The target is a nucleotidyltransferase from Cytophagales.

Target sequence: MAYDDPNHNVFEIFKRNAVEYMVVGGFAVSYYGDYRKSKTASGHELDKPDLDFWYNPSYENYYRLLNALQELGRDVTRYRDDPAPSPKKSVFKYEFDDYTLDVLPIIKASLKFWEAYTRRKVIEQNGIEIPFISLDDLIQDKQAMGRQKDLADIENLKRNNPPQVS

Starting antibody Fv, numbered sequentially along each chain: VH: EVKLVESGGDLVKPGGSLKLSCAASGFTFSKYPISWVRQTPDKRLEWVATISSARGKTYYPDSVKGRFTISRDNAKNTLYLQMSSLKSEDTAMYYCARYSYTYGPLLEYWGQGTTVTVSS VL: DIELTQSPSSLTVTAGEKVTMSCKSSQSFDDDGDDDDLITWYQQKPGQPPKLLIYWNSTRASGVPDRFTGSGSGRDFTLTISSVQAEDLAVYYCQNHVKLPFTFGAGTKLELK

A model of the two together, with the target as the first chain:
């Protein structure tokens, strides 16, 4: 799995390189919905995950991201050679043996990265920190996508995470 | 220790040609983009050319495009600047400068420079 | 092309004084107008090449004393030296390293009385 070996773990490598990012998309949906049910129901392992990272598209974080991708074994030479990169338009898509990785500068929801980042949920699994988009921001992103599967994801998220009454 | 040593500066007449060299040591030369930056007699700094590390892609401002050619020989750890159609405005101290690998196109290390004078 | 205007062109101060110098860009480096405009400061002592001093507006390069502070946002940037020392005699240049063609300010010359 992408996060079983700390030396090659994508989340540890991104943390080690101080990359500002959050996990979004289907893996975040699984955390808030299916992960809780997995822990109580069966312990079924996930199939090969599709990881979607929303990264801070600042100039500084862009080079931190390149350092992390290089540590993951990807050739980033063409990006380092660009003397005037456009982080806000730079998308990275990679297939690994155990997962796929999409690293995106923008999501569909109309959210500012650093505002969403202050709301992020950092979860520790097996000693490894995983920064997830907040539940509310995830729902906003799924609403903005608006496909039938996204609407189903919203329904499942709301059912599994009812508002607290206090 | 990172070292960059420029050479080849000379007195030349307008319309002339000159080739500058920058000998690099103390780092893996082939992994870094490198630039030429010049300082004119009034102490202004001007970016002149950049060459990428791997694919030899080159970049120039309009003031030198078509007259100057940056190149590199990775086997010799040497950067070059071929100048032609020289003008009095090209009179300057010419530095080679290496990019930061980690922080992007920041000119982290500079040589001592070589002087080009274009005069009748 | 992005022009960088540095002011003042020169400063003469007594050792121990605080100094502040300005760099202003003619336009935003970023088409969207967000806070991604970044400048770099170089220090050039007499008879020496320029030396990287501050990058990403406010990050000190390795070995740069903490009396040097970069700040600013939008199109207005500032280099501050909290207590000038004799070895700080130099010309200070700001640079656009983000948008081609890369451009430098004309420099601010710091002198001691």

All structures and binding outcomes here are computed predictions, untested by experiment.

The first step swaps VH Gly104 to Tyr and VL Phe102 to Tyr. The glycine grazes target Tyr63, and the phenylalanine rests on target Pro83. The variant is predicted to be as good a binder as the starting design, which remains the running best. VH Tyr104 lies against target Tyr63 and VL Tyr102 hydrogen-bonds to the target Pro83 backbone, without evident benefit.

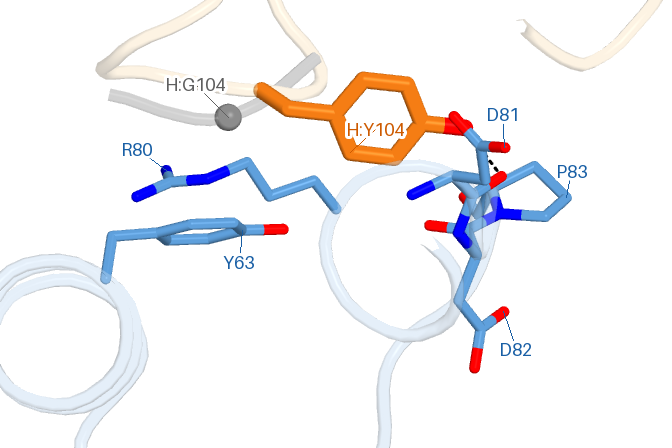
VH Gly104 to Tyr near target Tyr63, with the old side chain gray, the new one orange and target residues blue. In every panel, a dashed line is a polar contact in that particular model; some don't hold up in repeat predictions, and the text doesn't count them.

The next step swaps VH Ala54 to His and VH Tyr59 to Phe. The alanine brushes target Thr77 and Asp81, while the tyrosine covers target Pro83. With both swaps present, the binder's grip is expected to stay the same, and neither is kept. The VH His54 backbone hydrogen-bonds to target Asp81, and VH Phe59 still covers the proline, suggesting that the tyrosine hydroxyl is dispensable.

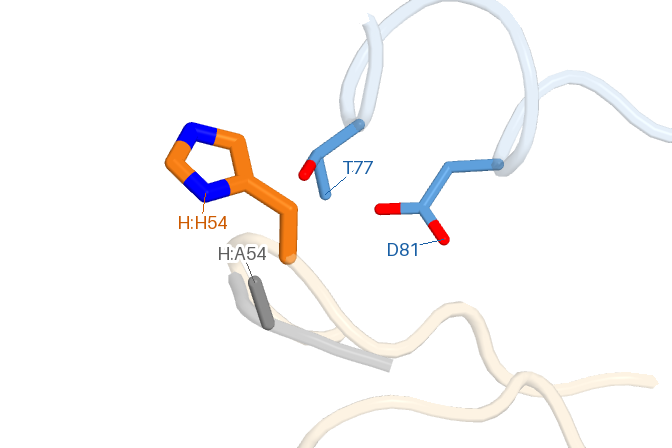
VH Ala54 to His beside target Thr77 and Asp81.

Step 3 swaps VH Tyr99 to Arg and VL Phe102 to Trp. Both old residues meet target Pro83, the tyrosine only faintly. The modelled binder holds the target just as firmly, so the running best stands. VH Arg99 hydrogen-bonds to the target backbone at Arg80 and Asp81, and VL Trp102 at Pro83. These bonds may only repay the cost of taking polar groups out of water.

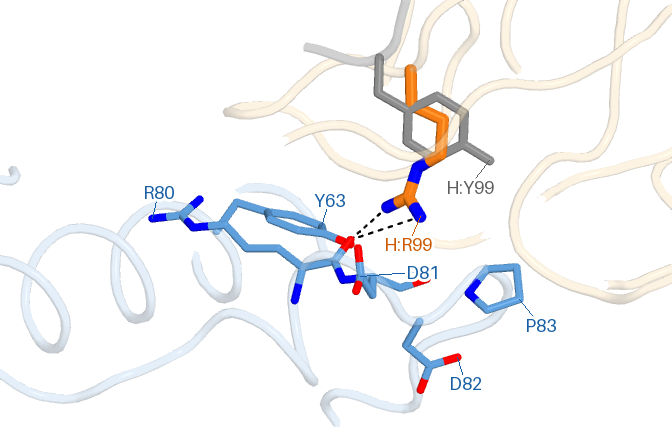
VH Tyr99 to Arg near target Arg80, Asp81 and Pro83.

Step 4 swaps VL Asp34 to Glu and VL Leu38 to Val. The aspartate forms a salt bridge with target Lys88, and the leucine sits against target Tyr59. The variant is predicted to bind far more strongly and becomes the running best. VL Glu34 only skims target Lys88 and Lys112. VL Val38 keeps the tyrosine contact, and VL Trp56 gains packing against target Tyr59 and Tyr63. The smaller valine may let these rings settle together, although neither swap is tested alone.

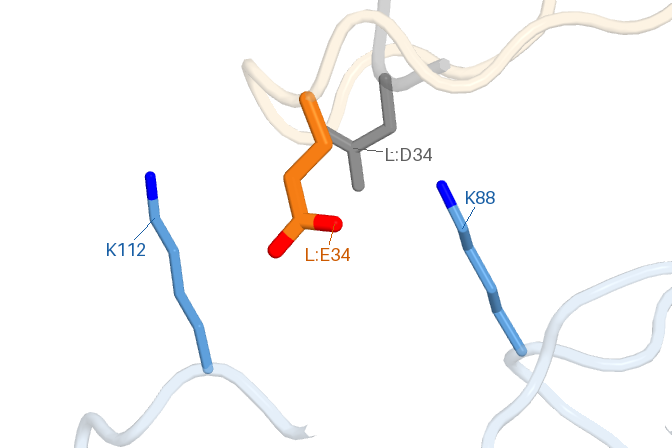
VL Asp34 to Glu with target Lys88 and Lys112.

Step 5 swaps VL Val38 back to Leu and VL Leu100 to Phe, replacing residues that touch target Tyr59 and Ala84, respectively. The result is a worse predicted binder than the running best and is dropped. VL Leu38 still meets the tyrosine, but VL Phe100 finds no stable contact. Either side chain may be too bulky for its site.

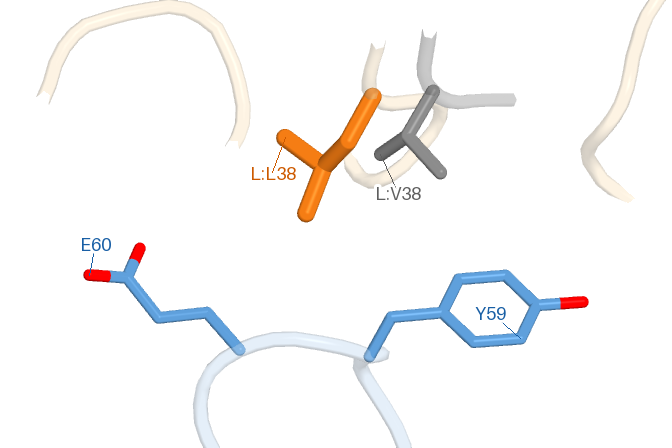
VL Val38 to Leu beside target Tyr59 and Glu60.

Step 6 swaps VH Ser52 to Arg and VL Glu34 to Gln. The serine lies against target Asp81, and the glutamate skims target Lys88 and Lys112. The computed hold is unchanged, and neither swap carries forward. VH Arg52 forms a salt bridge with target Asp81 and hydrogen-bonds to the target backbone at Arg78 and Asp81, while VL Gln34 grazes target Lys88. Immobilizing a flexible arginine may offset its new bonds.

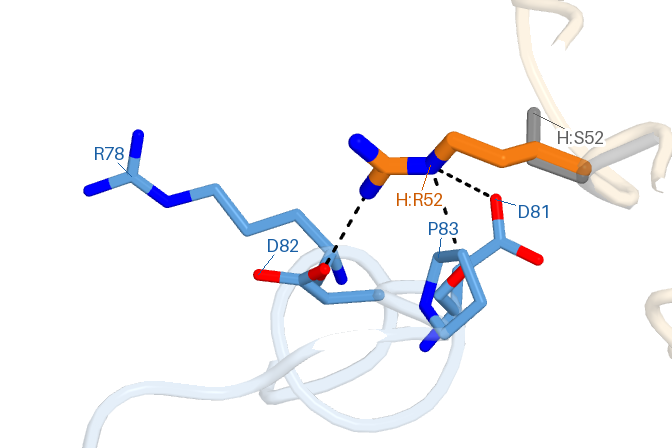
VH Ser52 to Arg among target Arg78, Asp81, Asp82 and Pro83.

Step 7 swaps VH Thr50 to Ser and VL Leu100 to Val. The threonine just reaches target Pro83, and the leucine rests on target Ala84. The modelled binder holds the target less firmly, so both swaps are discarded. VH Ser50 has no lasting contact and VL Val100 scarcely reaches the alanine, suggesting that the shorter side chains leave this target loop poorly covered.

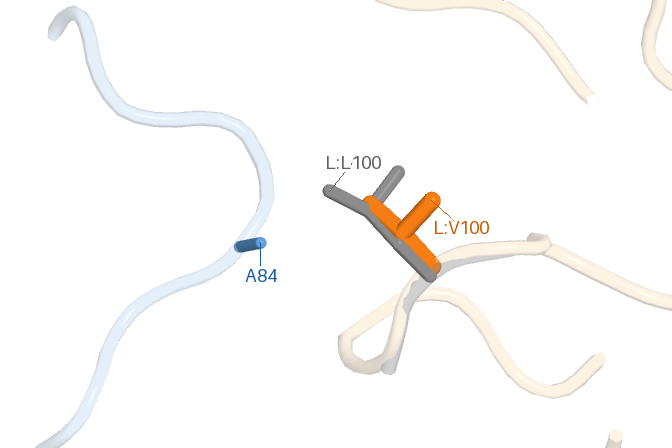
VL Leu100 to Val next to target Ala84.

Step 8 pairs VL Leu100 to Val with VL Phe102 to Gly. Both old residues contact target Ala84, and the phenylalanine also covers target Pro83. The variant is predicted to bind less strongly and is not kept. VL Val100 only brushes the loop, VL Gly102 loses touch with it, and VL Asp30 and Asp32 lose salt bridges to target Lys88. These losses probably outweigh the contacts gained elsewhere.

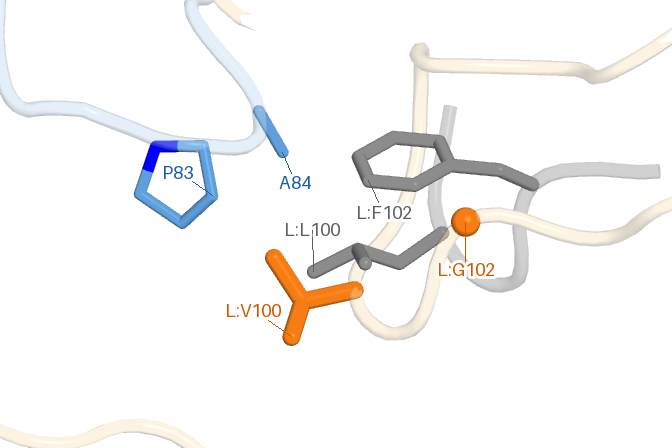
VL Leu100 to Val and VL Phe102 to Gly at target Pro83 and Ala84.

Step 9 swaps VH Thr102 to Ile and VL Asp36 to Trp. The threonine lightly touches target Tyr63, Asn67 and Arg80, and the aspartate pairs with target Lys88. This is a worse predicted binder than the running best, which stays. VH Ile102 keeps the same faint contacts, while VL Trp36 lies against target Pro57, Ser58 and Lys88. That packing may be a poor substitute for the salt bridge.

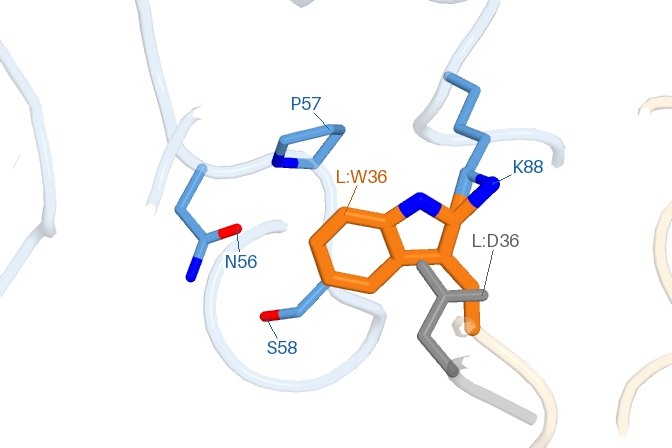
VL Asp36 to Trp near target Pro57, Ser58 and Lys88.

Step 10 swaps VH Tyr103 to Pro and VL Glu34 to Leu. The tyrosine grazes target Tyr63, and the glutamate target Lys88 and Lys112. With these swaps the grip is expected to hold steady, leaving the running best in place. VH Pro103 remains marginal, and VL Leu34 leans on target Lys112. Both positions appear peripheral and tolerant.

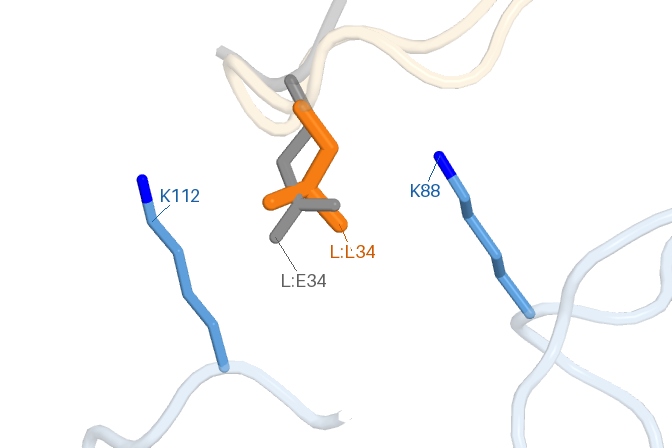
VL Glu34 to Leu with target Lys88 and Lys112.

Step 11 swaps VH Pro33 to Asn and VH Tyr59 to Ile. The proline skims target Arg80 and Asp81, and the tyrosine covers target Pro83. The modelled binder holds the target less firmly and is set aside. VH Asn33 hydrogen-bonds to the target backbone at Arg80 and Asp81. VH Ile59 still meets target Pro83, but VH Tyr99 and Pro105 no longer pack there, which may explain the decline.

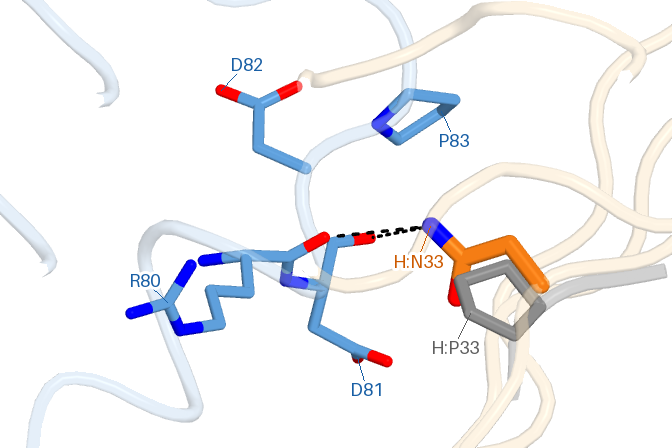
VH Pro33 to Asn beside target Arg80 and Asp81.

Step 12 swaps VH Pro33 to Leu and VL Phe102 to Lys. The proline lightly meets target Arg80 and Asp81, while the phenylalanine rests on target Pro83 and Ala84. The variant is predicted to bind more strongly and becomes the running best. VH Leu33 packs against target Asp81 and Pro83, and VL Lys102 touches that proline and hydrogen-bonds to its backbone. Tyr and Trp made this bond without a gain, so the bond alone is an unlikely explanation, and the two swaps cannot be separated.

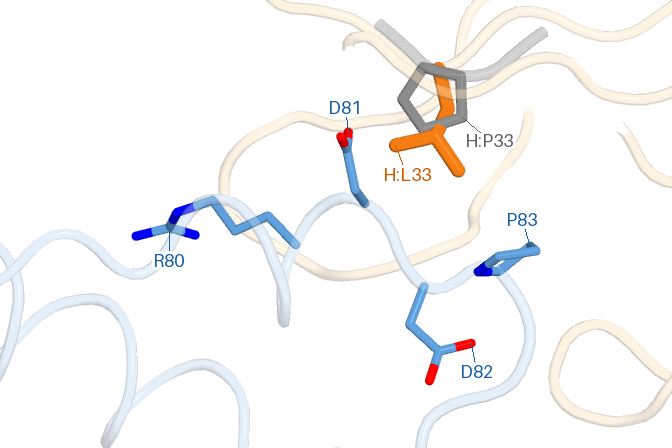
VH Pro33 to Leu near target Asp81 and Pro83.

Step 13 swaps VH Leu33 to Arg and VL His97 to Pro. The leucine contacts target Asp81 and Pro83, and the histidine grazes the latter. With both present, the computed hold tightens, and both carry forward. VH Arg33 hydrogen-bonds to the target Arg80 backbone and lies against target Asp81, where positive charge may help. VL Pro97 makes little contact but may reshape its loop, since VL Val98 gains packing with target Pro85 and VL Leu100 with target Pro83. The VH Thr102 backbone also bonds to target Asn67.

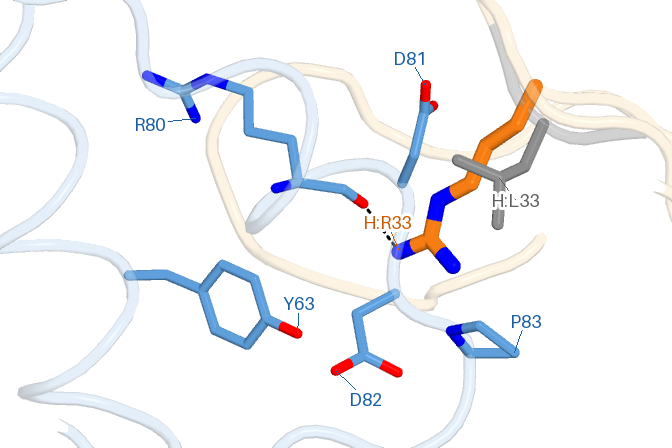
VH Leu33 to Arg beside target Arg80, Asp81 and Pro83.

Step 14 swaps VL Val38 to Leu and VL Val98 to Ile. Both valines touch target Tyr59, and the second also meets target Pro85. The variant is a worse predicted binder than the running best and is dropped. Both new residues still reach the tyrosine, but VL Ile98 loses the proline contact. Larger branched side chains seem to fit poorly here.

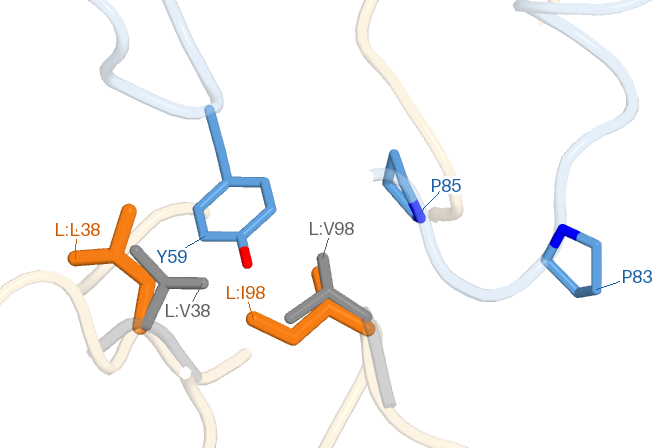
VL Val98 to Ile and VL Val38 to Leu around target Tyr59 and Pro85.

Step 15 swaps VH Tyr59 to Trp and VL Val98 to Met. The tyrosine rests on target Pro83, and the valine on target Tyr59 and Pro85. The predicted grip is about the same, so neither swap is kept. Those contacts persist, and VL Met98 also reaches target Tyr63. A retained aromatic face and a flexible methionine probably preserve the fit.

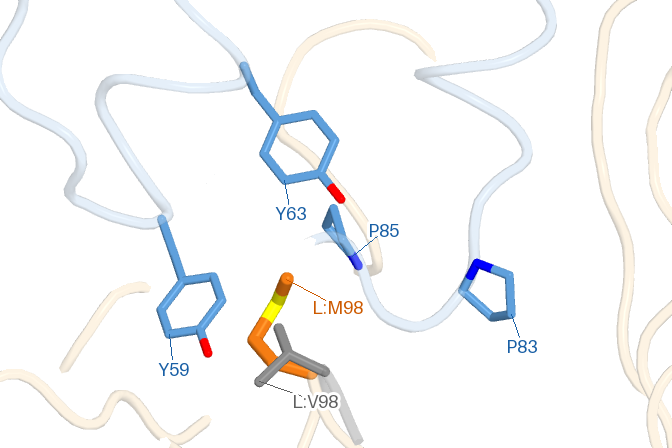
VL Val98 to Met among target Tyr59, Tyr63 and Pro85.

Step 16 swaps VH Arg33 to Tyr and VH Ser52 to Asp. Both old residues touch target Asp81, and the arginine bonds to the target Arg80 backbone. The modelled binder holds the target just as firmly, and the running best stands. VH Tyr33 covers target Asp81 and Pro83. This may compensate for VH Asp52 placing a like charge near target Asp81, and for the loss of the VH Ala54 backbone bond there.

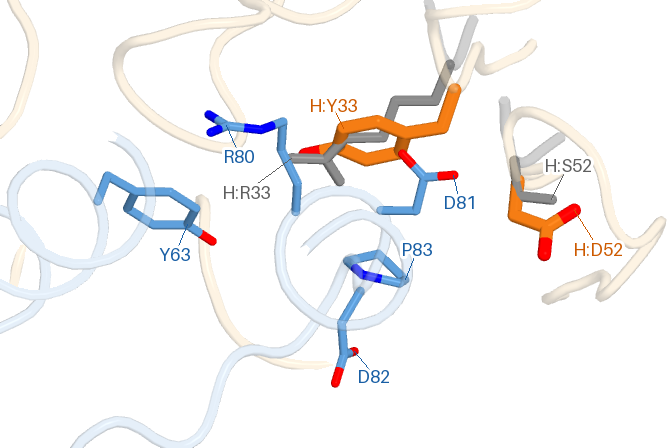
VH Arg33 to Tyr and VH Ser52 to Asp near target Arg80, Asp81 and Pro83.

Step 17 swaps VH Arg33 to Glu and VH Gly104 to Arg. The old arginine engages target Arg80 and Asp81, and the glycine brushes target Tyr63. The variant is predicted to bind less strongly and is discarded. VH Arg104 lies against that tyrosine, while VH Glu33 brings negative charge close to target Asp81. VH Tyr101 loses its packing with target Arg80, and VH Thr102 its bond to target Asn67. Repulsion, a disturbed CDR-H3 or both may be responsible.

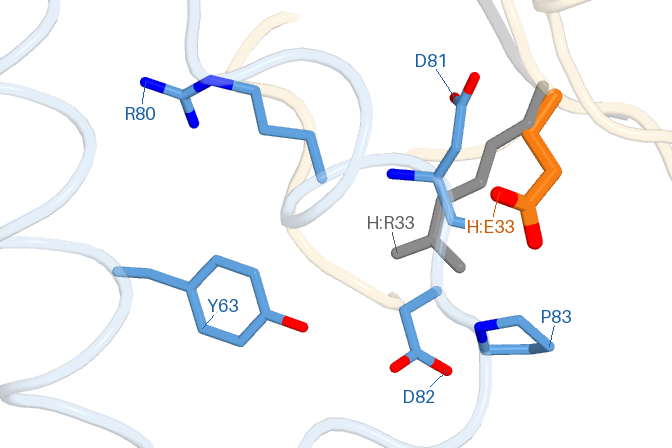
VH Arg33 to Glu beside target Arg80 and Asp81.

The overall best design comes from step 13 and carries VH Arg33 with VL Glu34, Val38, Pro97 and Lys102. It is predicted to bind far better than the start, through a confidently modelled interface.

Final sequence: VH: EVKLVESGGDLVKPGGSLKLSCAASGFTFSKYRISWVRQTPDKRLEWVATISSARGKTYYPDSVKGRFTISRDNAKNTLYLQMSSLKSEDTAMYYCARYSYTYGPLLEYWGQGTTVTVSS VL: DIELTQSPSSLTVTAGEKVTMSCKSSQSFDDDGEDDDVITWYQQKPGQPPKLLIYWNSTRASGVPDRFTGSGSGRDFTLTISSVQAEDLAVYYCQNPVKLPKTFGAGTKLELK

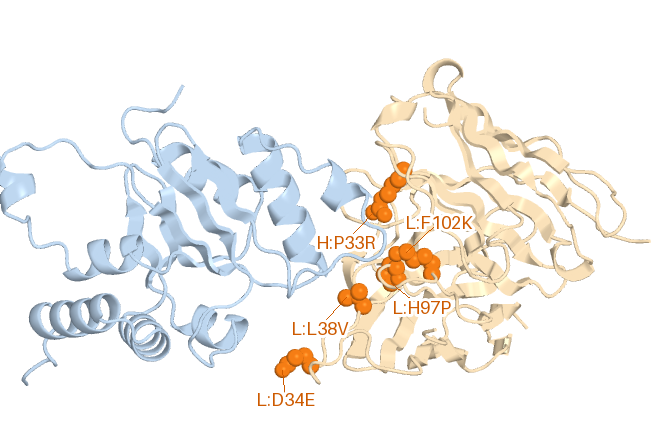
The final complex, with the target pale blue, the binder pale orange and side chains that differ from the start as orange spheres.

Because every swap came paired, preferences at single positions are inferences. Along target Arg80 to Pro85, the predictions favor close packing supported by hydrogen bonds. This means Arg or perhaps Tyr at VH 33, an aromatic ring at VH 59, Leu at VL 100 and a side chain that reaches target Pro83 from VL 102, such as Lys. VH residues 52 to 54 engage target Asp81, and VH Tyr101 holds target Gln70 and Arg80.

Around target Tyr59 and Tyr63, the predictions favor a compact Val at VL 38 and Val or Met at VL 98, together with VL Trp56 and possibly helped by VL Pro97. Target Lys88 is matched by acidic VL Asp30, Asp32 and Asp36, whereas VL 34 tolerates neutral residues.

The predictions argue against Leu at VL 38, Val or Phe at VL 100, Gly at VL 102, Trp at VL 36 and Glu at VH 33. They also caution against giving up existing packing for new hydrogen bonds, which repeatedly appear without improving predicted binding.